The nanobody in this study covered a largely helical surface of a tetratricopeptide repeat protein from Rothia, where small alanine and glycine residues lay among aromatic and charged side chains. All structures and outcomes described here came from a structural model and remain unverified predictions.

Target sequence: MTEPNKPLEQMTAQERLDLGISYLGESRFDKAIGALSSIRREEADPETYAQAQLNLGAAYYAQSELDQSIEALSSIRREEADPETYADAQFNLGAAYAKSGKREQS

Starting nanobody sequence: EVQLVESGGGLVRAGGSLRLSCAASLRTSSDTTIIVGWFRQDPGKEREFVAAIIWSSGSTSYPDSVKGRFTISKDNARNAVYLQMNNLKPEDTAVYYCAVKVFDSRRGPWKLYWGQGTQVTVSS

Here is the predicted structure of the unmutated complex.
């Protein structure tokens, strides 16, 4: 079980990303959201922020918070993300739309 | 670990149809979330999302550019996904890639796997 040894505010953006990903792997979605949402665009390398939003979207998706999942995933800018990260974000965004639009004859 | 094999590409006239297939070797537990999709790419451009299907529910999603013309479907018994492409247009010309995203809640972050691609060419 992931247990951080210092508070989030003492962590770098990369440390918060790693922590959030660890929480996701343990299905601790509330904690993942807390760590990932604490990463601000202006305080992180662009790719680190993109991965934070990608994983934040995944956490929201897992909780069926589809509007928030779509918002996080849509915030990823093509120029900020590695091509693989951007493609991954588009894939997750499509999945979030599929789940939210189920009644539309998906 | 995951292997994806696309087939069904080819040359077709505008207004025609093609059906792409993606055979997947998936060795995942029932706790695994699986999302399968199709992307397409022209040389020198980035990959464009085309369709996704959530394996467990069968729910699908499409961008406006293909909505109403393309249909993604699955075959559980064959571990296969299909893309039926109708009313094809020259702008649909691209290499089409099958993609699978696997999430195991006990194993860490989601992994994205790509196939090798199959060429679709739509002539005027």
């Amino acid at each position: 079980m992931t247990e951080p040894n210092k508070p989030l505010e003492q962590m770098t953006a990369q440390e918060r990303l790693d922590l959030g990903i660890s929480y996701l792997g343990e299905s601790r979605f509330d904690k993942a959201i807390g760590a990932l949402s604490s990463i601000r665009r202006e305080e992180a390398d662009p790719e680190t922020y993109a991965q934070a939003q990608l994983n934040l979207g995944a956490a929201y998706y897992a909780q069926s918070e589809l509007d928030q999942s779509i918002e996080a995933l849509s915030s990823i800018r093509r120029e900020e993300a590695d091509p693989e990260t951007y493609a991954d974000a588009q894939f997750n965004l499509g999945a979030a739309y599929a789940k939210s639009g189920k009644r539309e004859q998906s | 670990e995951v292997q994806l094999v696309e087939s069904g590409g080819g040359l077709v006239r505008a207004g025609g149809s093609l059906r792409l297939s993606c055979a997947a070797s998936l060795r995942t537990s029932s706790d695994t979330t699986i999302i399968v999709g199709w992307f397409r790419q022209d040389p020198g451009k980035e990959r464009e999302f085309v369709a996704a299907i959530i394996w467990s529910s069968g729910s699908t999603s499409y961008p406006d550019s293909v909505k109403g013309r393309f249909t993604i479907s699955k075959d559980n018994a064959r571990n296969a996904v299909y893309l039926q492409m109708n009313n094809l247009k020259p702008e649909d010309t691209a290499v089409y890639y099958c993609a699978v995203k696997v999430f195991d809640s006990r194993r860490g972050p989601w992994k994205l796997y790509w196939g090798q691609g199959t060429q679709v060419t739509v002539s005027s």

At the start, the binder's I35, F39, F49, A52 and L112 gathered around the target's F91. Its CDR2 lay along target G94, A98 and K99, while CDR3 reached target I21, Y61, D88 and N92. Each trial made substitutions in the binder and was compared with the running best, initially this design.

## Trial 1

The pair I54V and P109L underperformed in silico. I54 in CDR2 had rested against the target's K99, and P109 in CDR3 against its I21. Valine shortened one side chain while leucine freed the backbone at the other site, but the variant could not be placed reliably, leaving the cause unclear.

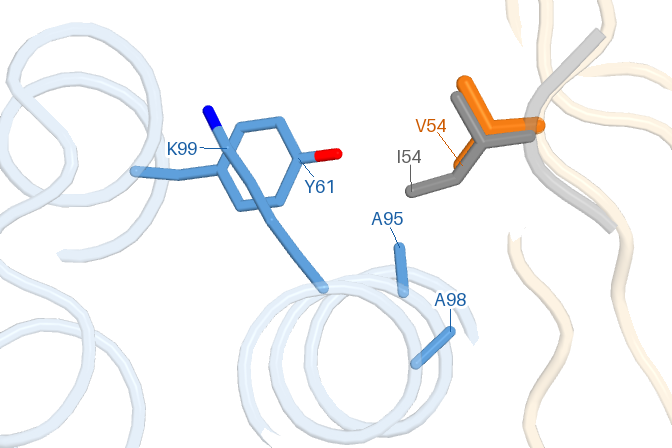
I54V, overlaid on the earlier design's pose, near target Y61, A95, A98 and K99, with the old side chain gray, the new one orange and target residues blue. In every panel, a dashed line is a polar contact in that particular model; some don't hold up in repeat predictions, and the text doesn't count them.

## Trial 2

With V36M and G108A, the nanobody was expected to be a stronger binder, and both were carried forward. Before and after, position 36 in CDR1 only grazed target F91, as position 108 in CDR3 did target G25. The binder's A99 gained contact with F91. The benefit may have been indirect, since alanine restricts a loop more than glycine does.

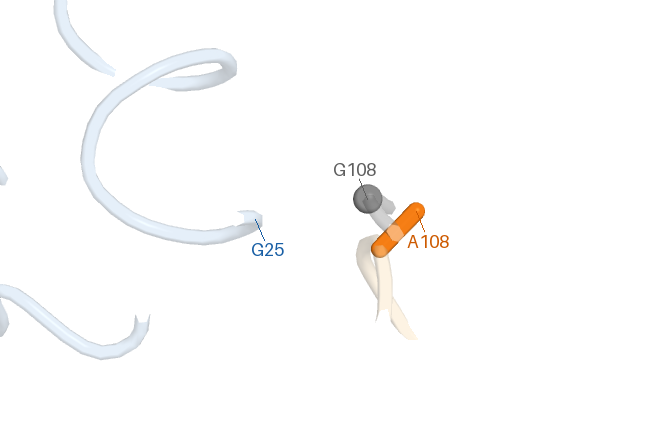
G108A beside target G25.

## Trial 3

Combining S61I and K101L was predicted to be strongly deleterious. The binder's S61 in CDR2 had hydrogen-bonded to the backbone of target G94. Its K101 in CDR3 had formed a salt bridge with target D88 and a hydrogen bond with N92. Neither new side chain could make such bonds, and no dependable pose emerged to show which change mattered.

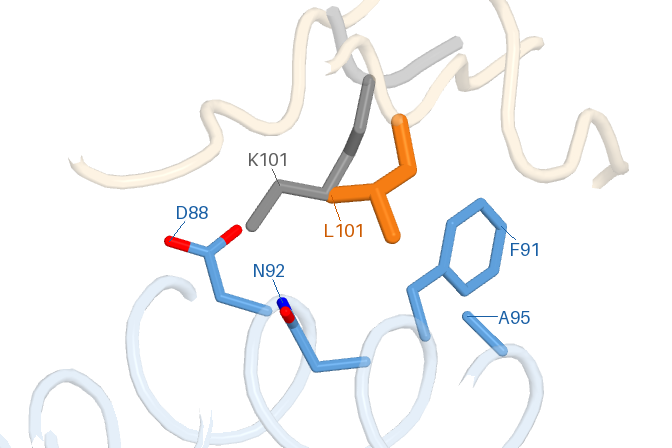
K101L with target D88, F91, N92 and A95.

## Trial 4

A variant carrying I35K and A52F was far inferior by the score. Both I35 in CDR1 and A52 in CDR2 had touched the target's F91, with I35 also reaching A95. The binding mode became uncertain, plausibly because a charge and a bulky ring had entered a snug, nonpolar patch.

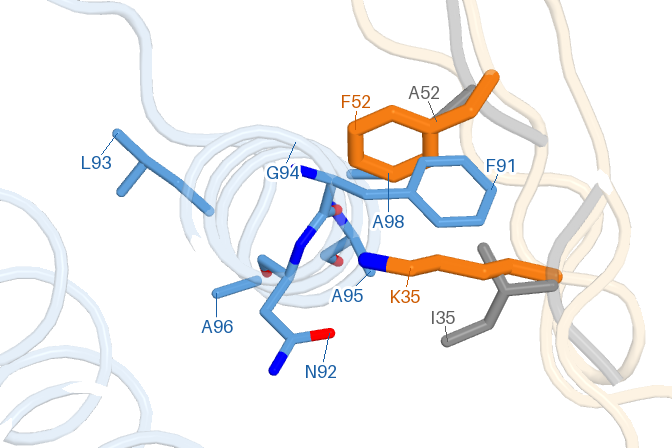
I35K and A52F, overlaid on the earlier design's pose, around target F91, G94, A95 and A98.

## Trial 5

I54Y together with P109F underperformed badly in silico. The binder's I54 had lain against target A98 and K99, whereas P109 only brushed target I21 and N55. The model found no convincing arrangement for the variant, and either aromatic ring may have needed more room than was available.

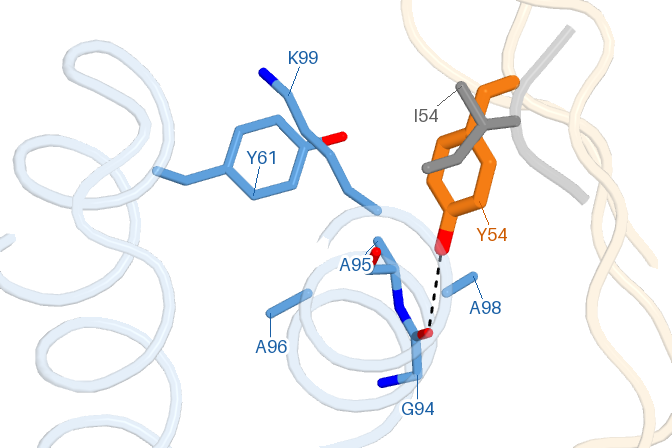
I54Y near target Y61, A95, A98 and K99.

## Trial 6

T33E and S105L gave what was expected to be a much stronger binder, which became the running best. T33 in CDR1 had lacked a steady partner, but glutamate formed a salt bridge with target K99 and a hydrogen bond with target Y61. In CDR3, L105 kept the backbone hydrogen bond to target S27 and added nonpolar contact with F29 and A62.

The binder's F103 also gained contact with target Y61, and W110 with target F29, although A52 lost target F91 and W114 lost a hydrogen bond to target E84. Both new side chains suited their neighbours, so neither could take sole credit.

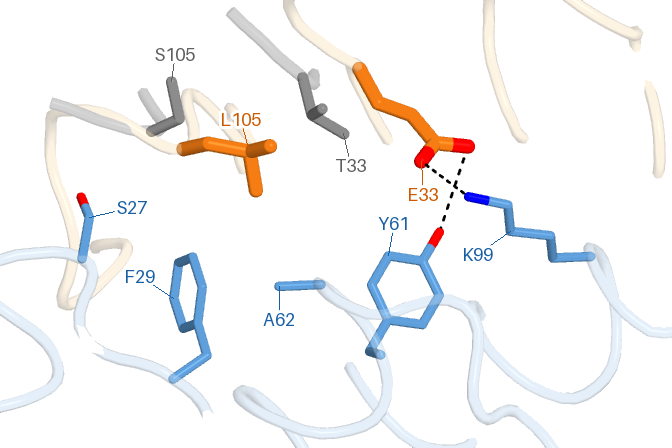
S105L and T33E with target S27, F29, Y61, A62 and K99.

## Trial 7

The set I54F, F103Y and A108G was predicted to be highly deleterious. In the running best, I54 met target A98 and K99, F103 met target Y61, and A108 met target L24. With no trustworthy pose, crowding in CDR2, an added hydroxyl and a looser CDR3 all remained possible causes.

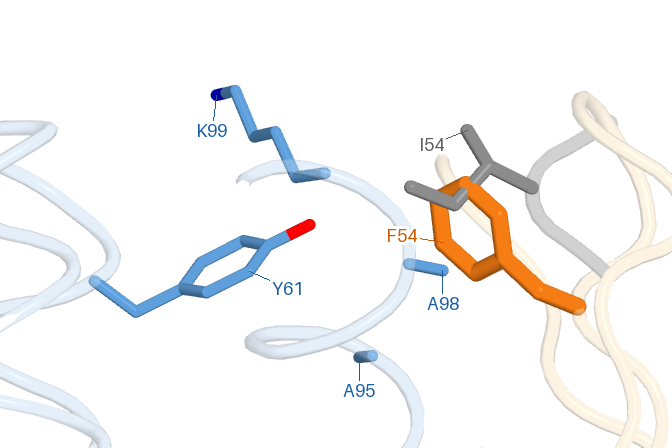
I54F near target Y61, A95, A98 and K99.

## Trial 8

After K101M and W110Y, the design was expected to be a much weaker binder. Methionine stayed against target F91 and N92 but gave up lysine's salt bridge and hydrogen bond. In CDR3, W110 had covered target F29, A58 and A62, whereas tyrosine lay by L54, D88 and N92, hydrogen-bonding to D88. That new bond apparently did not make up for the losses.

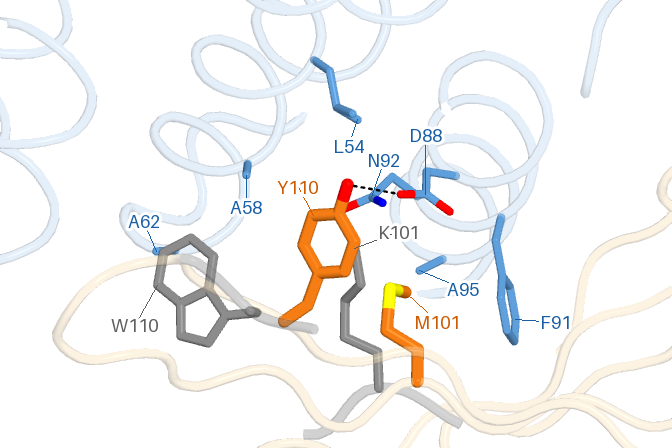
W110Y and K101M with target L54, A58, A62, D88, F91 and N92.

## Trial 9

K101R, F103Y and L112H together proved far inferior by the score. Arginine kept the hydrogen bond to target N92 but, despite its charge, lost the salt bridge to D88. Y103 met target A62 in place of Y61, and H112 added a hydrogen bond to target N92. The binder's W110 lost target F29 and A62 for Y61 and N92, suggesting a costly rearrangement of CDR3.

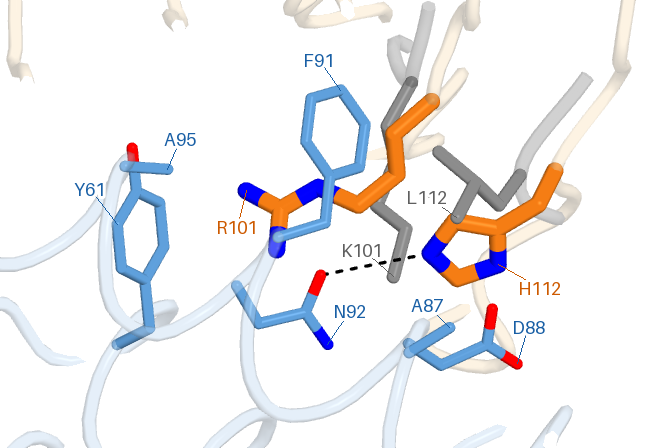
K101R and L112H with target D88, F91 and N92.

## Trial 10

The variant with R107T and W110Y underperformed in silico. R107 in CDR3 had no lasting contact, and threonine merely skimmed target G25 and S27. Y110 retained target A58 but not F29 or A62, while the binder's L105 lost target F29 and A108 lost target L24. The smaller ring probably covered this nonpolar area less well.

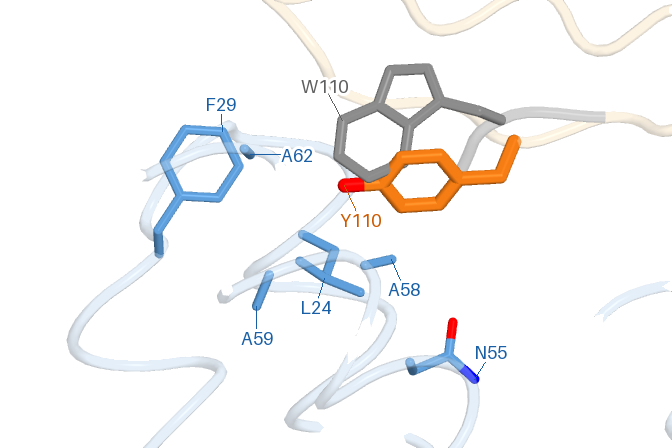
W110Y near target F29, A58 and A62.

## Trial 11

Pairing K101M with R107T was predicted to be severely deleterious. M101 again touched target F91 and N92 without lysine's polar bonds, and T107 made only glancing contact with target G25 and S27. Although the binder's F103 gained target A62, L105 and A108 lost target F29 and L24, respectively. Little seemed to replace what had gone.

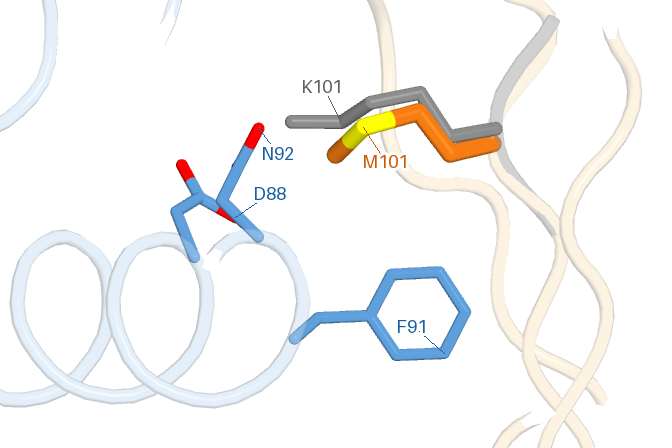
K101M with target D88, F91 and N92.

## Trial 12

With E33R, A108G and W110L, a far weaker binder was expected. R33 lost glutamate's bonds to target Y61 and K99, and would tend to repel that lysine. G108 no longer reached target L24, and L110 held none of tryptophan's contacts with target F29, A58 and A62. Any of these losses could have contributed.

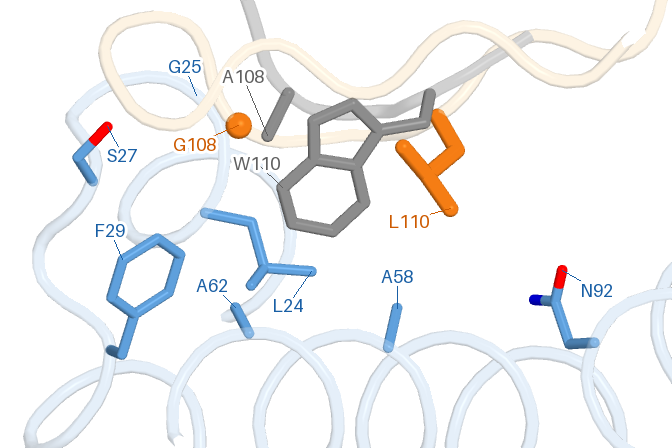
W110L and A108G near target L24, G25, F29, A58 and A62.

## Trial 13

E33L, L105Y and L112K in combination underperformed by a wide margin in silico. Leucine could not reproduce E33's bonds to target Y61 and K99, and tyrosine added bulk where L105 had met target F29 and A62. Lysine brought a charge to L112's site by target D88 and F91. The pose was too uncertain to separate these effects.

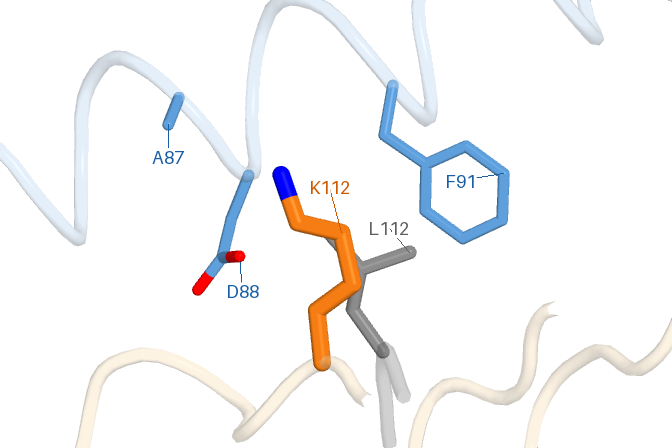
L112K near target A87, D88 and F91.

## Trial 14

The trio K101M, R107T and P109L was superior by the score, and all three entered the running best. M101 still lacked the polar bonds, but T107 now settled against target G25, and L109 reached target L24 where proline had made no steady contact. The binder's F103 gained target A58 and A62, and A52 regained target F91, while L105 lost target S27 and F29.

Only P109L distinguished this variant from that of trial 11, so it made the difference in this setting, perhaps by letting CDR3 reseat itself. Alongside I54V in trial 1, it had brought no such gain.

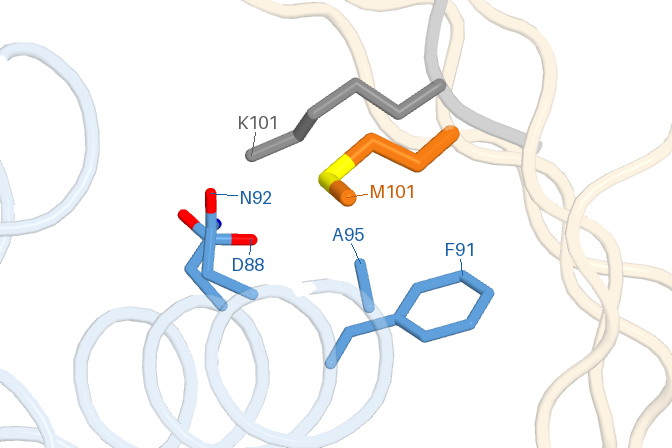
K101M with target D88, F91, N92 and A95.

## Trial 15

Introducing S61F, M101Y and W110E was predicted to be very deleterious. The binder's S61 had fitted against target G94, Y97 and A98, and M101 against target F91 and N92, so rings may have crowded both sites. Glutamate replaced a tryptophan that now lay on target L54, A58 and D88, risking repulsion from D88. No reliable pose was obtained.

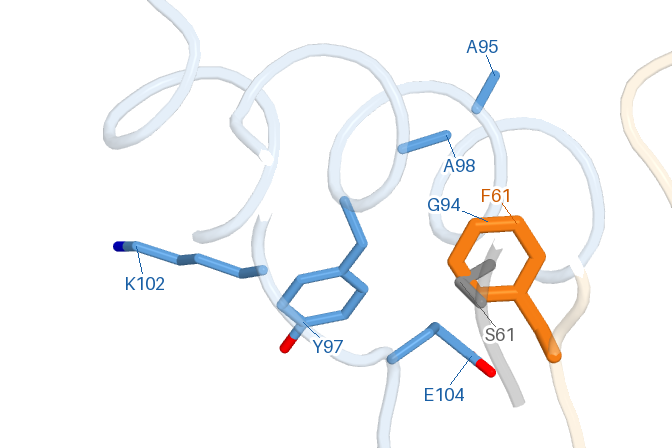
S61F near target G94, Y97 and A98.

## Trial 16

V100A plus T107V was far inferior by the score. Position 100 in CDR3 had only slight contact with target F91 either way, and V107 added target L24 to its contact with G25. However, the binder's L109 lost L24, and framework residues F39 and W114 lost target A87. V100 may have supported the loop from within, but the contacts did not settle this.

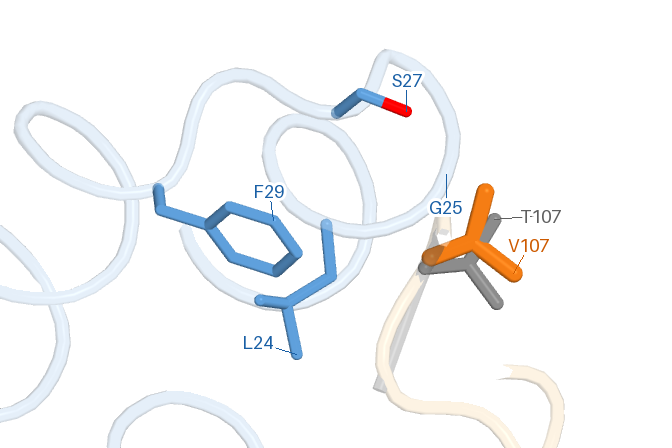
T107V with target L24, G25, S27 and F29.

## Trial 17

I54Y and A108G were expected to yield a much weaker binder. I54 had contacted target A98 and K99, and A108 target F29 and A58. As in every trial that changed position 54, the model could not place the nanobody with confidence, though that position was never changed alone.

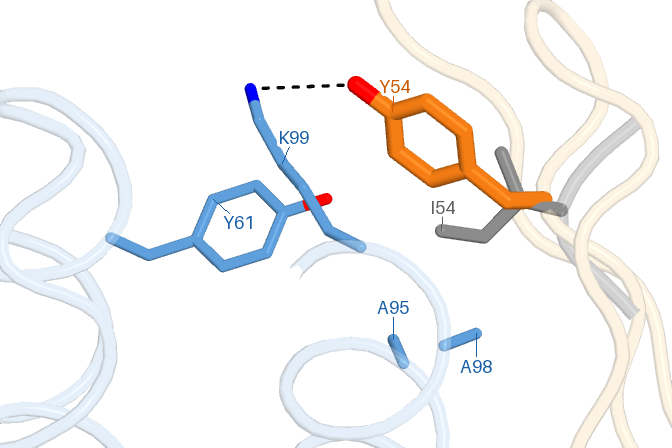
I54Y near target Y61, A95, A98 and K99.

## Trial 18

Together, A99P, T107V and L109D were predicted to be neutral, and the running best stood. P99 in CDR3 preserved contact with target F91. D109 lost target L24, but the binder's V107 and A108 picked it up, and W110 gained a hydrogen bond to target D88. These gains may have balanced the losses. The result also cast suspicion on V100A in trial 16, which shared T107V.

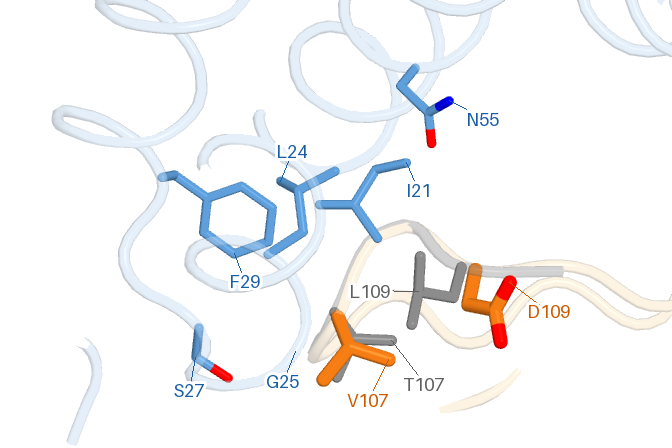
T107V and L109D near target I21, L24, G25 and F29.

## The final design

The best design overall came from trial 14 and carried T33E, V36M, K101M, S105L, R107T, G108A and P109L. It far outperformed the starting nanobody in silico, with a confidently predicted interface.

Final sequence: EVQLVESGGGLVRAGGSLRLSCAASLRTSSDTEIIMGWFRQDPGKEREFVAAIIWSSGSTSYPDSVKGRFTISKDNARNAVYLQMNNLKPEDTAVYYCAVMVFDLRTALWKLYWGQGTQVTVSS

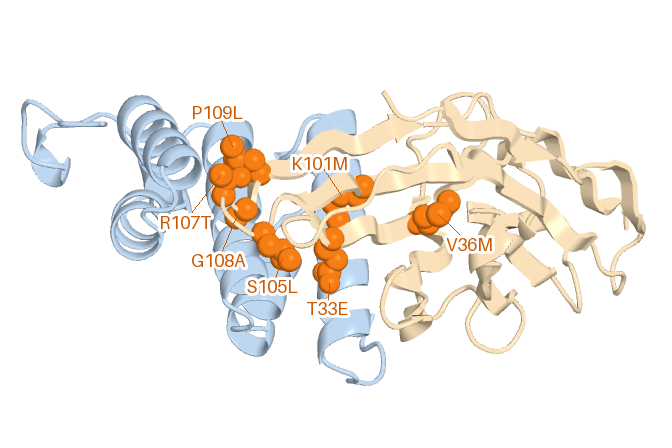
The whole final complex, with the target pale blue, the binder pale orange and side chains that differ from the start as orange spheres.

## What this target wants

The predictions favored a nonpolar cradle for target F91, built from the binder's I35, F39, A52, A99, M101 and L112. Along target G94 to K99, they favored keeping I54 and a small hydrogen-bonding residue at binder position 61. Acidic side chains suited the edges, with the binder's E33 pairing with target K99 and E46 with target R78.

In CDR3, the predictions favored F103 against target A58, Y61 and A62, a large tryptophan at 110, alanine at 108, and nonpolar contact with target L24, supplied by L109 or possibly its neighbours. Lysine's salt bridge from position 101 to target D88 was dispensable only in the variant that also brought R107T and P109L.

The changes to avoid, all inferred from combined substitutions, were aromatic rings at binder positions 52, 54 and 61, positive charge at 33, 35 or 112, a return to glycine at 108, and smaller side chains at 100 or 110.